# Nanobody design against an AsnC/Lrp ligand-binding domain protein

The target is a Chloroflexota protein containing the ligand-binding domain of the AsnC/Lrp transcription regulators. The sequence used may cover only one domain.

Target sequence: MTKKAFVLINTAEGKAREVSDSIKQRNGVVSAHTVTGPYDVIAVVEAEDFTEMGNIVTAKIAHISGVDRWTVCAEHH

The binder is a 124-residue nanobody, numbered sequentially rather than by an antibody scheme.

Starting sequence: QVQLVESGGGLVQAGGSLTLSCVASGRIDSNYTIGWFRQAPGKEREFVAAIRWSDGITNYADSVKGRFTISRDDAKNTVYLQMNSLKPEETAVYYCAAWPWVYGEVYSKKDIYWGQGTQVTVSS

Predicted structure:
Amino acid sequence: MTKKAFVLINTAEGKAREVSDSIKQRNGVVSAHTVTGPYDVIAVVEAEDFTEMGNIVTAKIAHISGVDRWTVCAEHH
Amino acid sequence: QVQLVESGGGLVQAGGSLTLSCVASGRIDSNYTIGWFRQAPGKEREFVAAIRWSDGITNYADSVKGRFTISRDDAKNTVYLQMNSLKPEETAVYYCAAWPWVYGEVYSKKDIYWGQGTQVTVSS
Repeated sequence: MTKKAFVLINTAEGKAREVSDSIKQRNGVVSAHTVTGPYDVIAVVEAEDFTEMGNIVTAKIAHISGVDRWTVCAEHH
Repeated sequence: QVQLVESGGGLVQAGGSLTLSCVASGRIDSNYTIGWFRQAPGKEREFVAAIRWSDGITNYADSVKGRFTISRDDAKNTVYLQMNSLKPEETAVYYCAAWPWVYGEVYSKKDIYWGQGTQVTVSS
């Protein structure tokens, strides 16, 4: 059963578009968006379970140049 | 504040076995997961296996499920990866990593610990 989460990202100054474009290319990422407000990029991620979700974020997103901080929010129904 | 040291890499023939070890120095918080990633030349670092520190729940990449087993020895602060039936395409540098994973918490790169890596070479 696939789980969905939203990754709320703060980037280095001026890097939101570059980070969003790089995130879109990663396996497990459904979409990524530059946004207004307290965050710079929001990515939508899908994974089979909690551990895989953490692995995608750790391996795929957190290491992208320009990513400073992130918070992962599970989809709430 | 946590240091990770891998060992056990080497050269092995296809179909063979190796056991990797990862010794953690320092205190591992209960919200941490410890696991293994691997990276072949020119490829992205990919997830292999993980064990959640609080309860020992394991997770495996589909490509290794049934052949690899992750385990831990709490007394030695050590995580093991038993790799059986190795394939040439599993040649890579294997990294131990420790990361915190809780929904809703704010993380940065300083929260993730990586080992230096150990080379595994599987000959055909």

The site spans a helical stretch of the target from Phe50 to Ala59, a loop containing Ala62 and His63, and a strand from Asp68 to Ala74. In the starting design, the binder's CDR3 makes backbone hydrogen bonds to the strand, while side chains from CDR3, CDR2 and the framework meet the helix.

All structures and outcomes here are computed, and none has been confirmed by experiment. Each trial is compared with the baseline, meaning the best design up to that point.

## 1. Y103L and V106T

With Y103L and V106T in CDR3, binding is expected to increase relative to the starting design. Leu103 covers the same hydrophobic patch as the tyrosine, formed by target Phe50, Val72 and Ala74. Thr106 stays against target Arg69 as the similarly shaped valine does, and adds a hydrogen bond to target Thr71. Either replacement could account for the gain, and both enter the baseline.

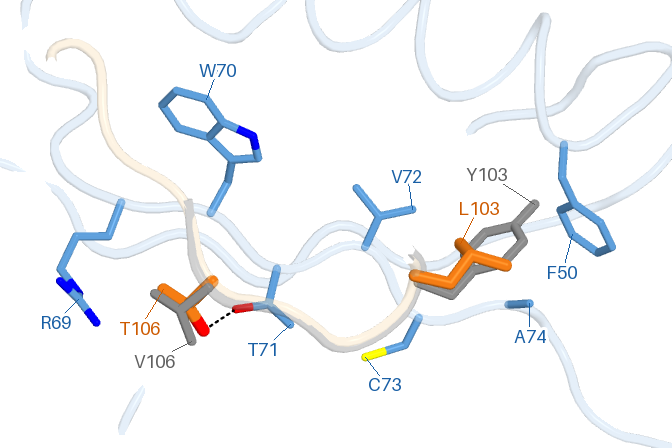
Y103L and V106T near target Phe50, Arg69, Thr71, Val72 and Ala74, with old side chains gray, new ones orange and target residues blue. Here and below, any dashes link polar atoms that lie close in one sampled model; the text goes by what most predictions agree on, which may be fewer bonds.

## 2. W101F, V102R and S108Y

With W101F, V102R and S108Y, the modelled association seems to improve. Phe101 keeps the tryptophan's contacts with target Met53, Gly54 and Val72, but gives up its packing and hydrogen bond to Phe50. Tyr108 rests on target Arg69, which the serine only grazes. Position 102 has no consistent partner before or after.

In CDR2, binder Arg52 and Ile57 also settle against target Thr51. The three replacements are carried forward together, with their separate effects unknown.

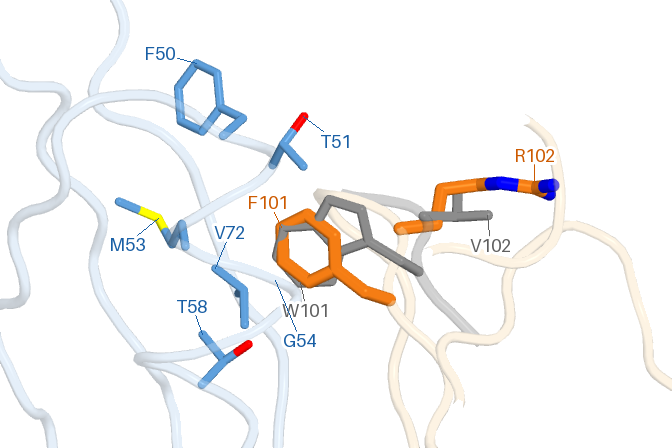
W101F and V102R, shown with target Phe50, Met53, Gly54 and Val72.

## 3. G104L

The binder bearing G104L is predicted to stick less well than the baseline. Leu104 preserves the backbone hydrogen bond to target Val72 and reaches Cys73, but binder Arg52 and Ile57 no longer pack against target Thr51. A bulky side chain here may shift how the binder sits, and Gly104 stays.

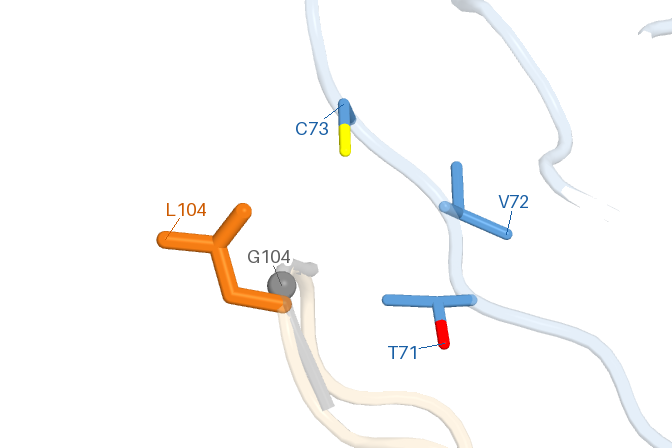
G104L beside target Thr71, Val72 and Cys73.

## 4. I57L and Y108R

If I57L and Y108R were made, predicted binding would be about the same. Leu57 lacks the isoleucine's contacts with target Thr51 and Asn55. Arg108 still lies against target Arg69, although this brings positive charges together. Both changes look unfavorable, so the contacts do not explain the tie. The baseline is unchanged.

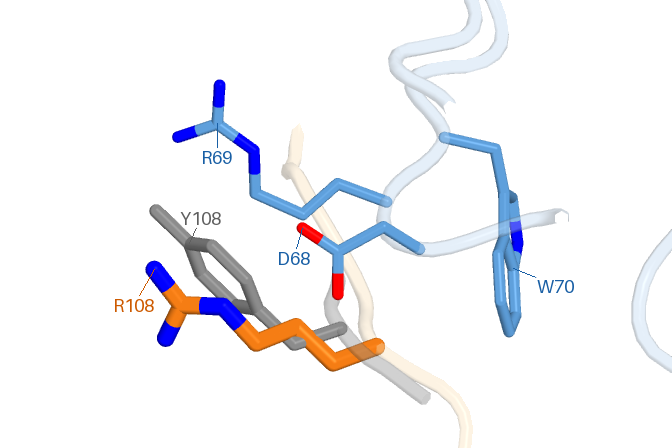
Y108R beside target Asp68, Arg69 and Trp70.

## 5. F101I

Against the baseline, F101I likely loses on computed binding. The phenylalanine touches target Met53 and Gly54 on the helix and Val72 on the strand, whereas Ile101 holds no lasting contact. The shorter, branched side chain probably cannot span that gap, so Phe101 is kept.

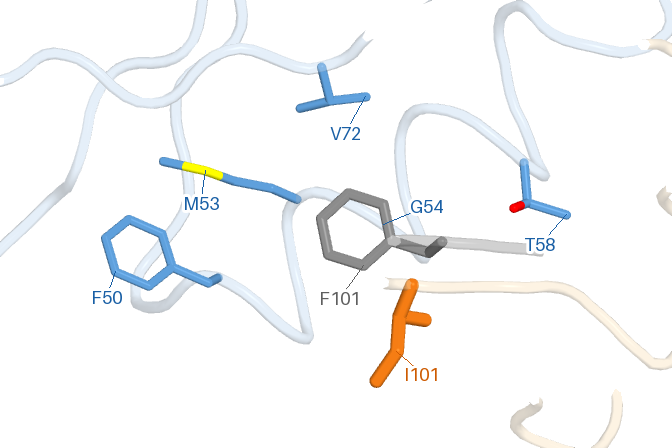
F101I near target Met53, Gly54 and Val72.

## 6. L103F

Once L103F is introduced, binding is expected to decrease. Phe103 keeps the leucine's partners and adds target Met53 and Cys73, yet binder Arg52 loses its hydrogen bond and packing with target Thr51. One reading is that the larger ring fits only at a cost elsewhere in the interface. Leu103 remains.

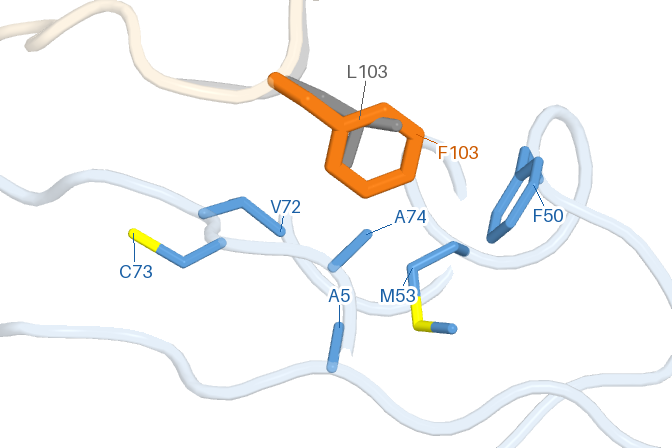
L103F among target Phe50, Met53, Val72, Cys73 and Ala74.

## 7. L103V

With L103V, the predicted association deteriorates sharply. Valine still meets target Phe50 and Ala74 but falls short of Val72, and binder Asn59 and Ile112 also lose some packing. Taken with the aromatic variants, this suggests that leucine has enough reach for the patch without excess bulk. The replacement is dropped.

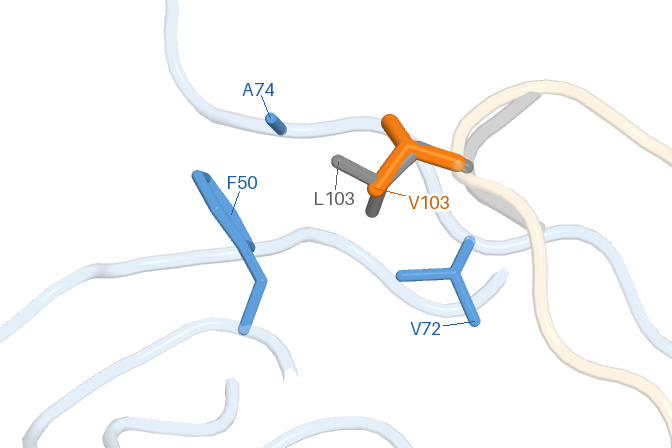
L103V beside target Phe50, Val72 and Ala74.

## 8. N59L, L103S and I112Y

The binder bearing N59L, L103S and I112Y is predicted to stick far worse than the baseline. Ser103 trades the leucine's hydrophobic packing for a hydrogen bond to the backbone of target Ala74. Leu59 loses the asparagine's hydrogen bond to target Asn55 and lies against Thr51 and Glu52 instead, while Tyr112 adds contact with target Thr58.

Uncovering the patch at binder position 103 is a plausible cause, given trial 7, but it is not isolated here. None of the replacements is kept.

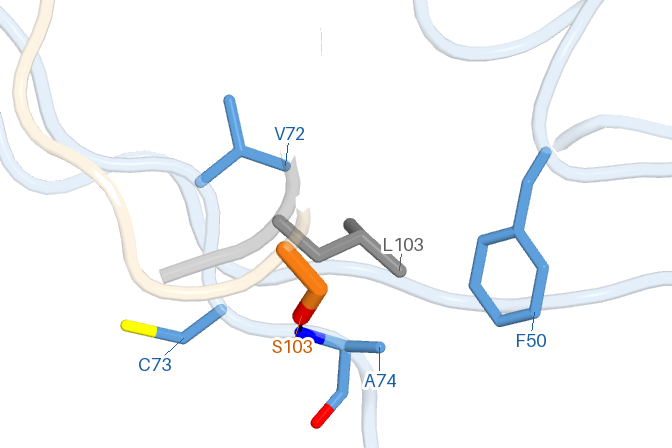
L103S beside target Phe50, Val72 and Ala74.

## 9. R52D and Y107W

If R52D and Y107W were made, binding would be severely compromised, according to the prediction. The short, acidic Asp52 loses the arginine's hydrogen bond and packing with target Thr51, and binder Asn59 lets go of target Asn55. Trp107 reproduces the tyrosine's interactions with target Trp70. The contacts point toward CDR2, although the larger ring at 107 may contribute. The baseline stands.

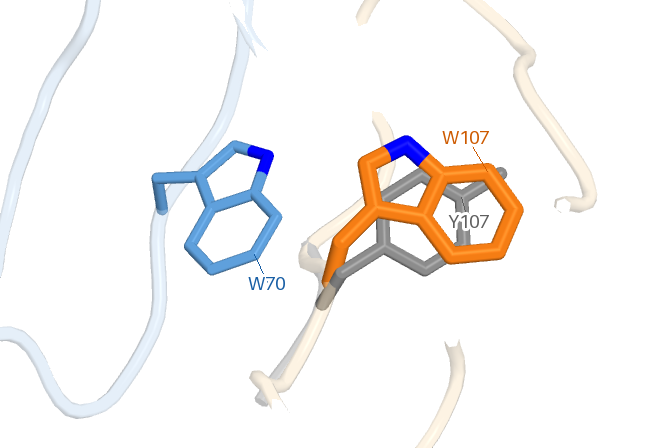
Y107W beside target Trp70.

## 10. E105Q, T106Q and K109W

Against the baseline, the combination of E105Q, T106Q and K109W likely loses heavily on modelled binding. Gln106 lacks the threonine's hydrogen bond to target Thr71. Trp109 only brushes the surface, and this position's backbone hydrogen bond to target Asp68 disappears. Position 105 is peripheral in both forms. Looser pairing between CDR3 and the strand may explain the loss, and the variant is set aside.

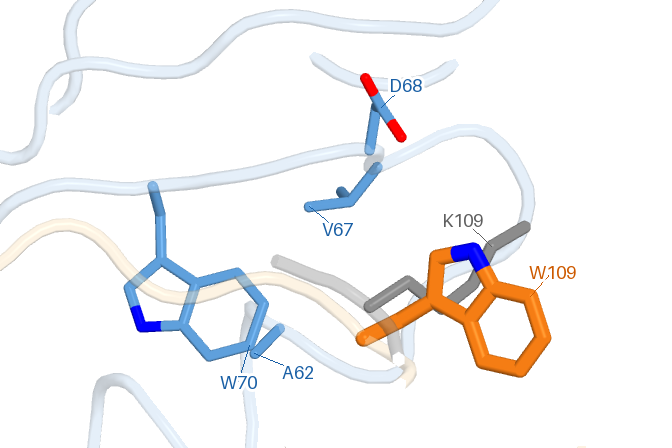
K109W near target Ala62, Val67, Asp68 and Trp70.

## 11. A50E, F101M and T106N

Once A50E, F101M and T106N are introduced, binding is expected to fall well below the baseline. Binder position 50 switches from target Asn55 to Thr51 when it becomes glutamate, and binder Arg52 loses its hold on that threonine. The flexible Met101 keeps target Gly54 and Val72 but misses Met53. Asn106 retains the contacts of Thr106. The loss cannot be assigned to one replacement, and none is adopted.

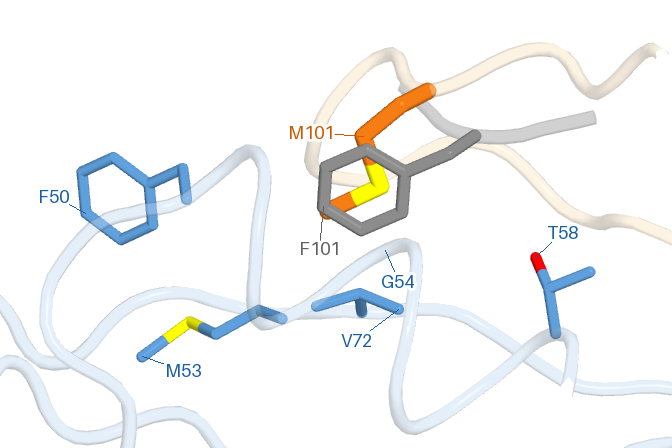
F101M near target Met53, Gly54 and Val72.

## 12. T33A and R52H

With T33A and R52H, the computed association seems to deteriorate greatly. In CDR1, Ala33 has no hydroxyl and loses the threonine's hydrogen bond and packing with target Asn55. His52 scarcely reaches target Thr51, to which the arginine hydrogen-bonds. Both replacements remove polar links to the helix, so either could be responsible. The baseline keeps Thr33 and Arg52.

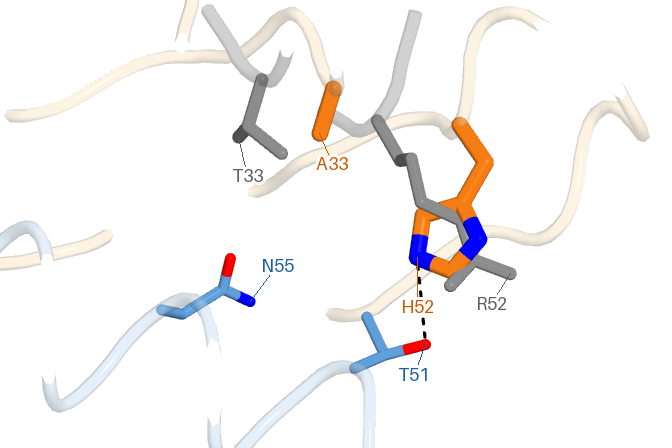
R52H and T33A near target Thr51 and Asn55.

## 13. N59Q

The binder bearing N59Q is predicted to hold the target less well than the baseline. Asn59 hydrogen-bonds to target Asn55 and touches Ile56, whereas glutamine, one methylene longer, bonds to Asp49 and lies against Thr51. Binder Arg52 and Ile57 lose their packing on that threonine, which suggests that the longer amide displaces its neighbors. Asn59 stays.

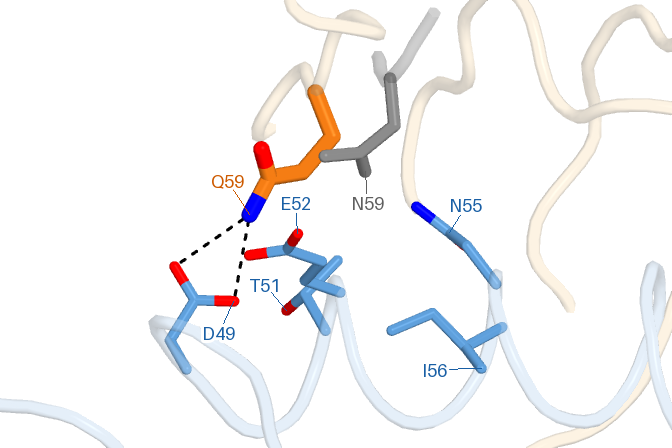
N59Q near target Asp49, Thr51, Asn55 and Ile56.

## 14. W99I

If W99I were made, predicted binding would improve. Trp99 hydrogen-bonds to the backbone of target Gly54 and touches Asn55 and Ala59, while Ile99 sits against Thr58 instead. Other CDR3 residues gain packing: Pro100 with target Trp70, Phe101 with target Val57, and Lys109 with target Asp68.

A smaller hydrophobic side chain seems to let the loop seat more closely, even though binder Asn59 loses its hydrogen bond to target Asn55. W99I joins the baseline.

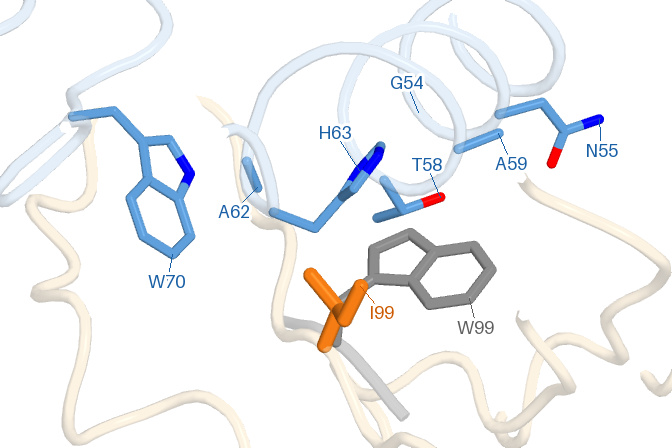
W99I near target Gly54, Asn55, Thr58, Ala59 and Trp70.

## 15. N59E and I99N

Against the new baseline, N59E with I99N is predicted to lose by a wide margin. Glu59 no longer touches target Asn55. Asn99 stays on target Thr58 and adds a hydrogen bond to His63, but binder Pro100, Phe101 and Leu103 lose contact with target Trp70, Val57 and Ala74, respectively. The added polar bonding apparently does not repay the lost packing, though either replacement may drive the result. Neither is kept.

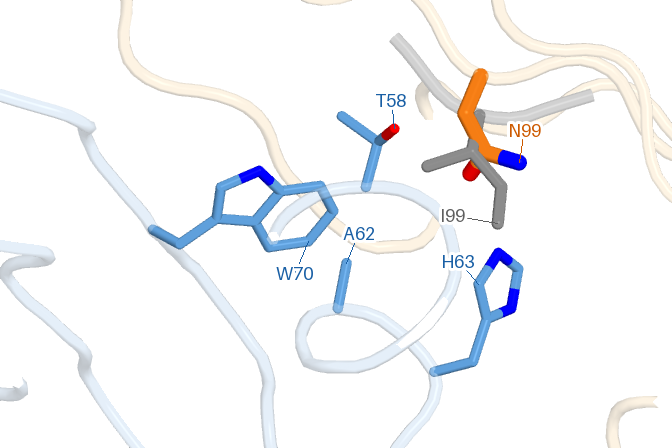
I99N near target Thr58, His63 and Trp70.

## 16. T33L and T106R

Once T33L and T106R are introduced, binding is expected to decrease steeply. Thr33 makes only glancing contact in this baseline, and Leu33 adds packing with target Asn55 and Thr58. Arg106 gives up the hydrogen bond to target Thr71 and puts a positive charge beside Arg69. That is a plausible cause, but a cost from Leu33 cannot be excluded. Both threonines remain.

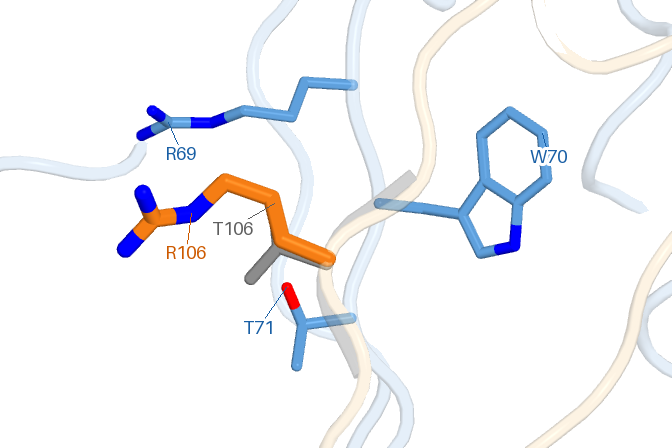
T106R beside target Arg69, Trp70 and Thr71.

## 17. Y107A

With Y107A, the modelled association seems to weaken greatly. Ala107 keeps the backbone hydrogen bond to target Trp70 and still touches it, while binder Phe101 loses target Met53. These contacts alone hardly explain so large an effect. A methyl group presumably buries much less of the tryptophan than an aromatic ring does, and Tyr107 is retained.

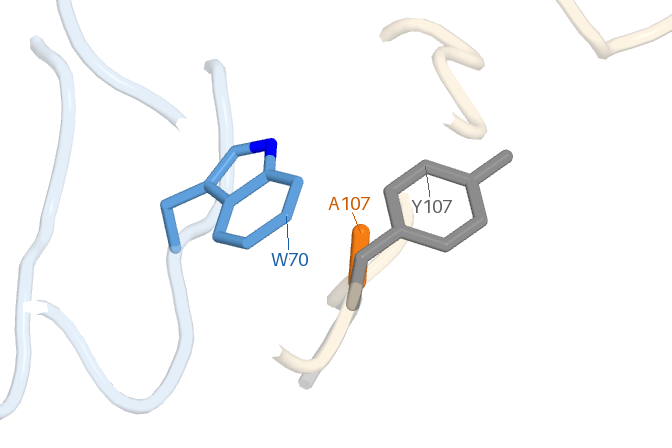
Y107A beside target Trp70.

## 18. F101L

The binder bearing F101L is predicted to stick worse than the baseline. Leu101 keeps target Gly54, Val57 and Val72 and adds Thr58, but loses Met53, as the isoleucine and methionine variants do. A flat ring appears better suited to lying over Gly54 and reaching Met53. Phe101 stays.

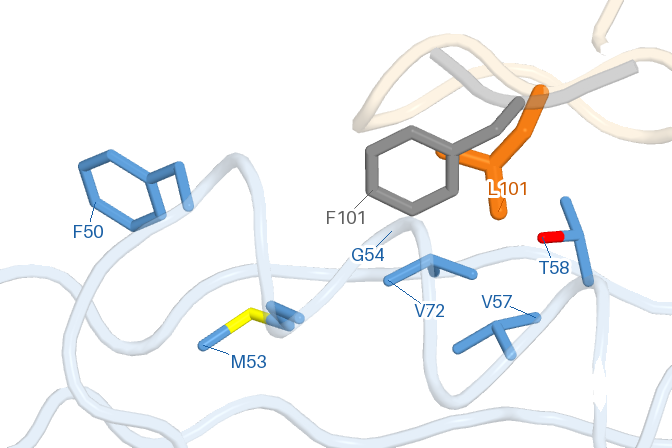
F101L among target Met53, Gly54, Val57, Thr58 and Val72.

## 19. Y108F

If Y108F were made, computed binding would be essentially untouched. Phe108 rests on target Arg69 just as the tyrosine does, which suggests that the hydroxyl contributes little. The baseline keeps Tyr108.

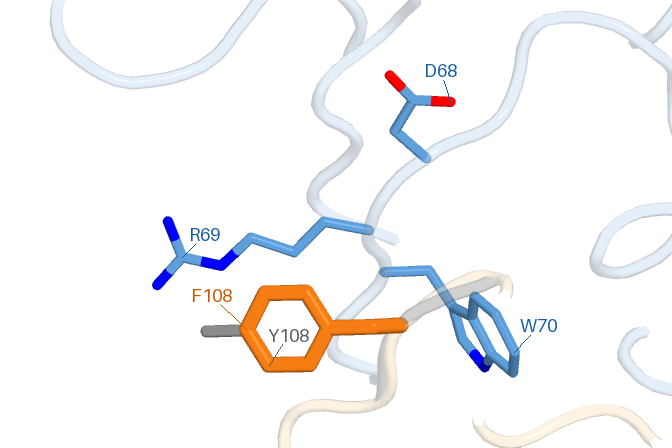
Y108F beside target Asp68, Arg69 and Trp70.

## The resulting design

The best design overall comes from trial 14 and carries W99I, W101F, V102R, Y103L, V106T and S108Y. It is predicted to bind far better than the starting nanobody, and its interface is modelled with confidence.

Final sequence: QVQLVESGGGLVQAGGSLTLSCVASGRIDSNYTIGWFRQAPGKEREFVAAIRWSDGITNYADSVKGRFTISRDDAKNTVYLQMNSLKPEETAVYYCAAIPFRLGETYYKKDIYWGQGTQVTVSS

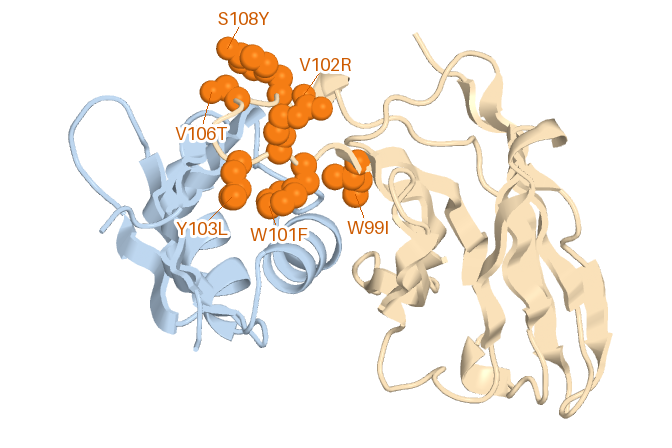
The final complex, with the target pale blue, the binder pale orange and side chains that differ from the start as orange spheres.

## What this target wants from a binder

The predictions favor a CDR3 that pairs with the target strand, through backbone hydrogen bonds from binder Gly104, Tyr107 and Lys109 to target Val72, Trp70 and Asp68. Along this stretch of the binder, they prefer glycine to leucine at 104 and strongly prefer tyrosine to alanine at 107. Threonine at 106 offers a hydrogen bond to target Thr71, although no trial isolates its effect. Position 108 accepts tyrosine or phenylalanine.

Hydrophobic side chains of matched size carry the packing. The favored binder residues are isoleucine at 99 against target Thr58, phenylalanine at 101 between helix and strand, and leucine at 103 on target Phe50, Val72 and Ala74. In CDR2, the predictions favor Asn59 on target Asn55 and, on evidence from combined replacements, Arg52 on target Thr51.

The clearest things to avoid in the binder are aliphatic residues at 101, smaller or aromatic residues at 103, and a longer amide at 59. Variants with acidic residues in CDR2 or long side chains at 106 also fare poorly, though always alongside other changes. Extra contacts at one position are no guarantee of better predicted binding, especially when they come with losses elsewhere in the interface.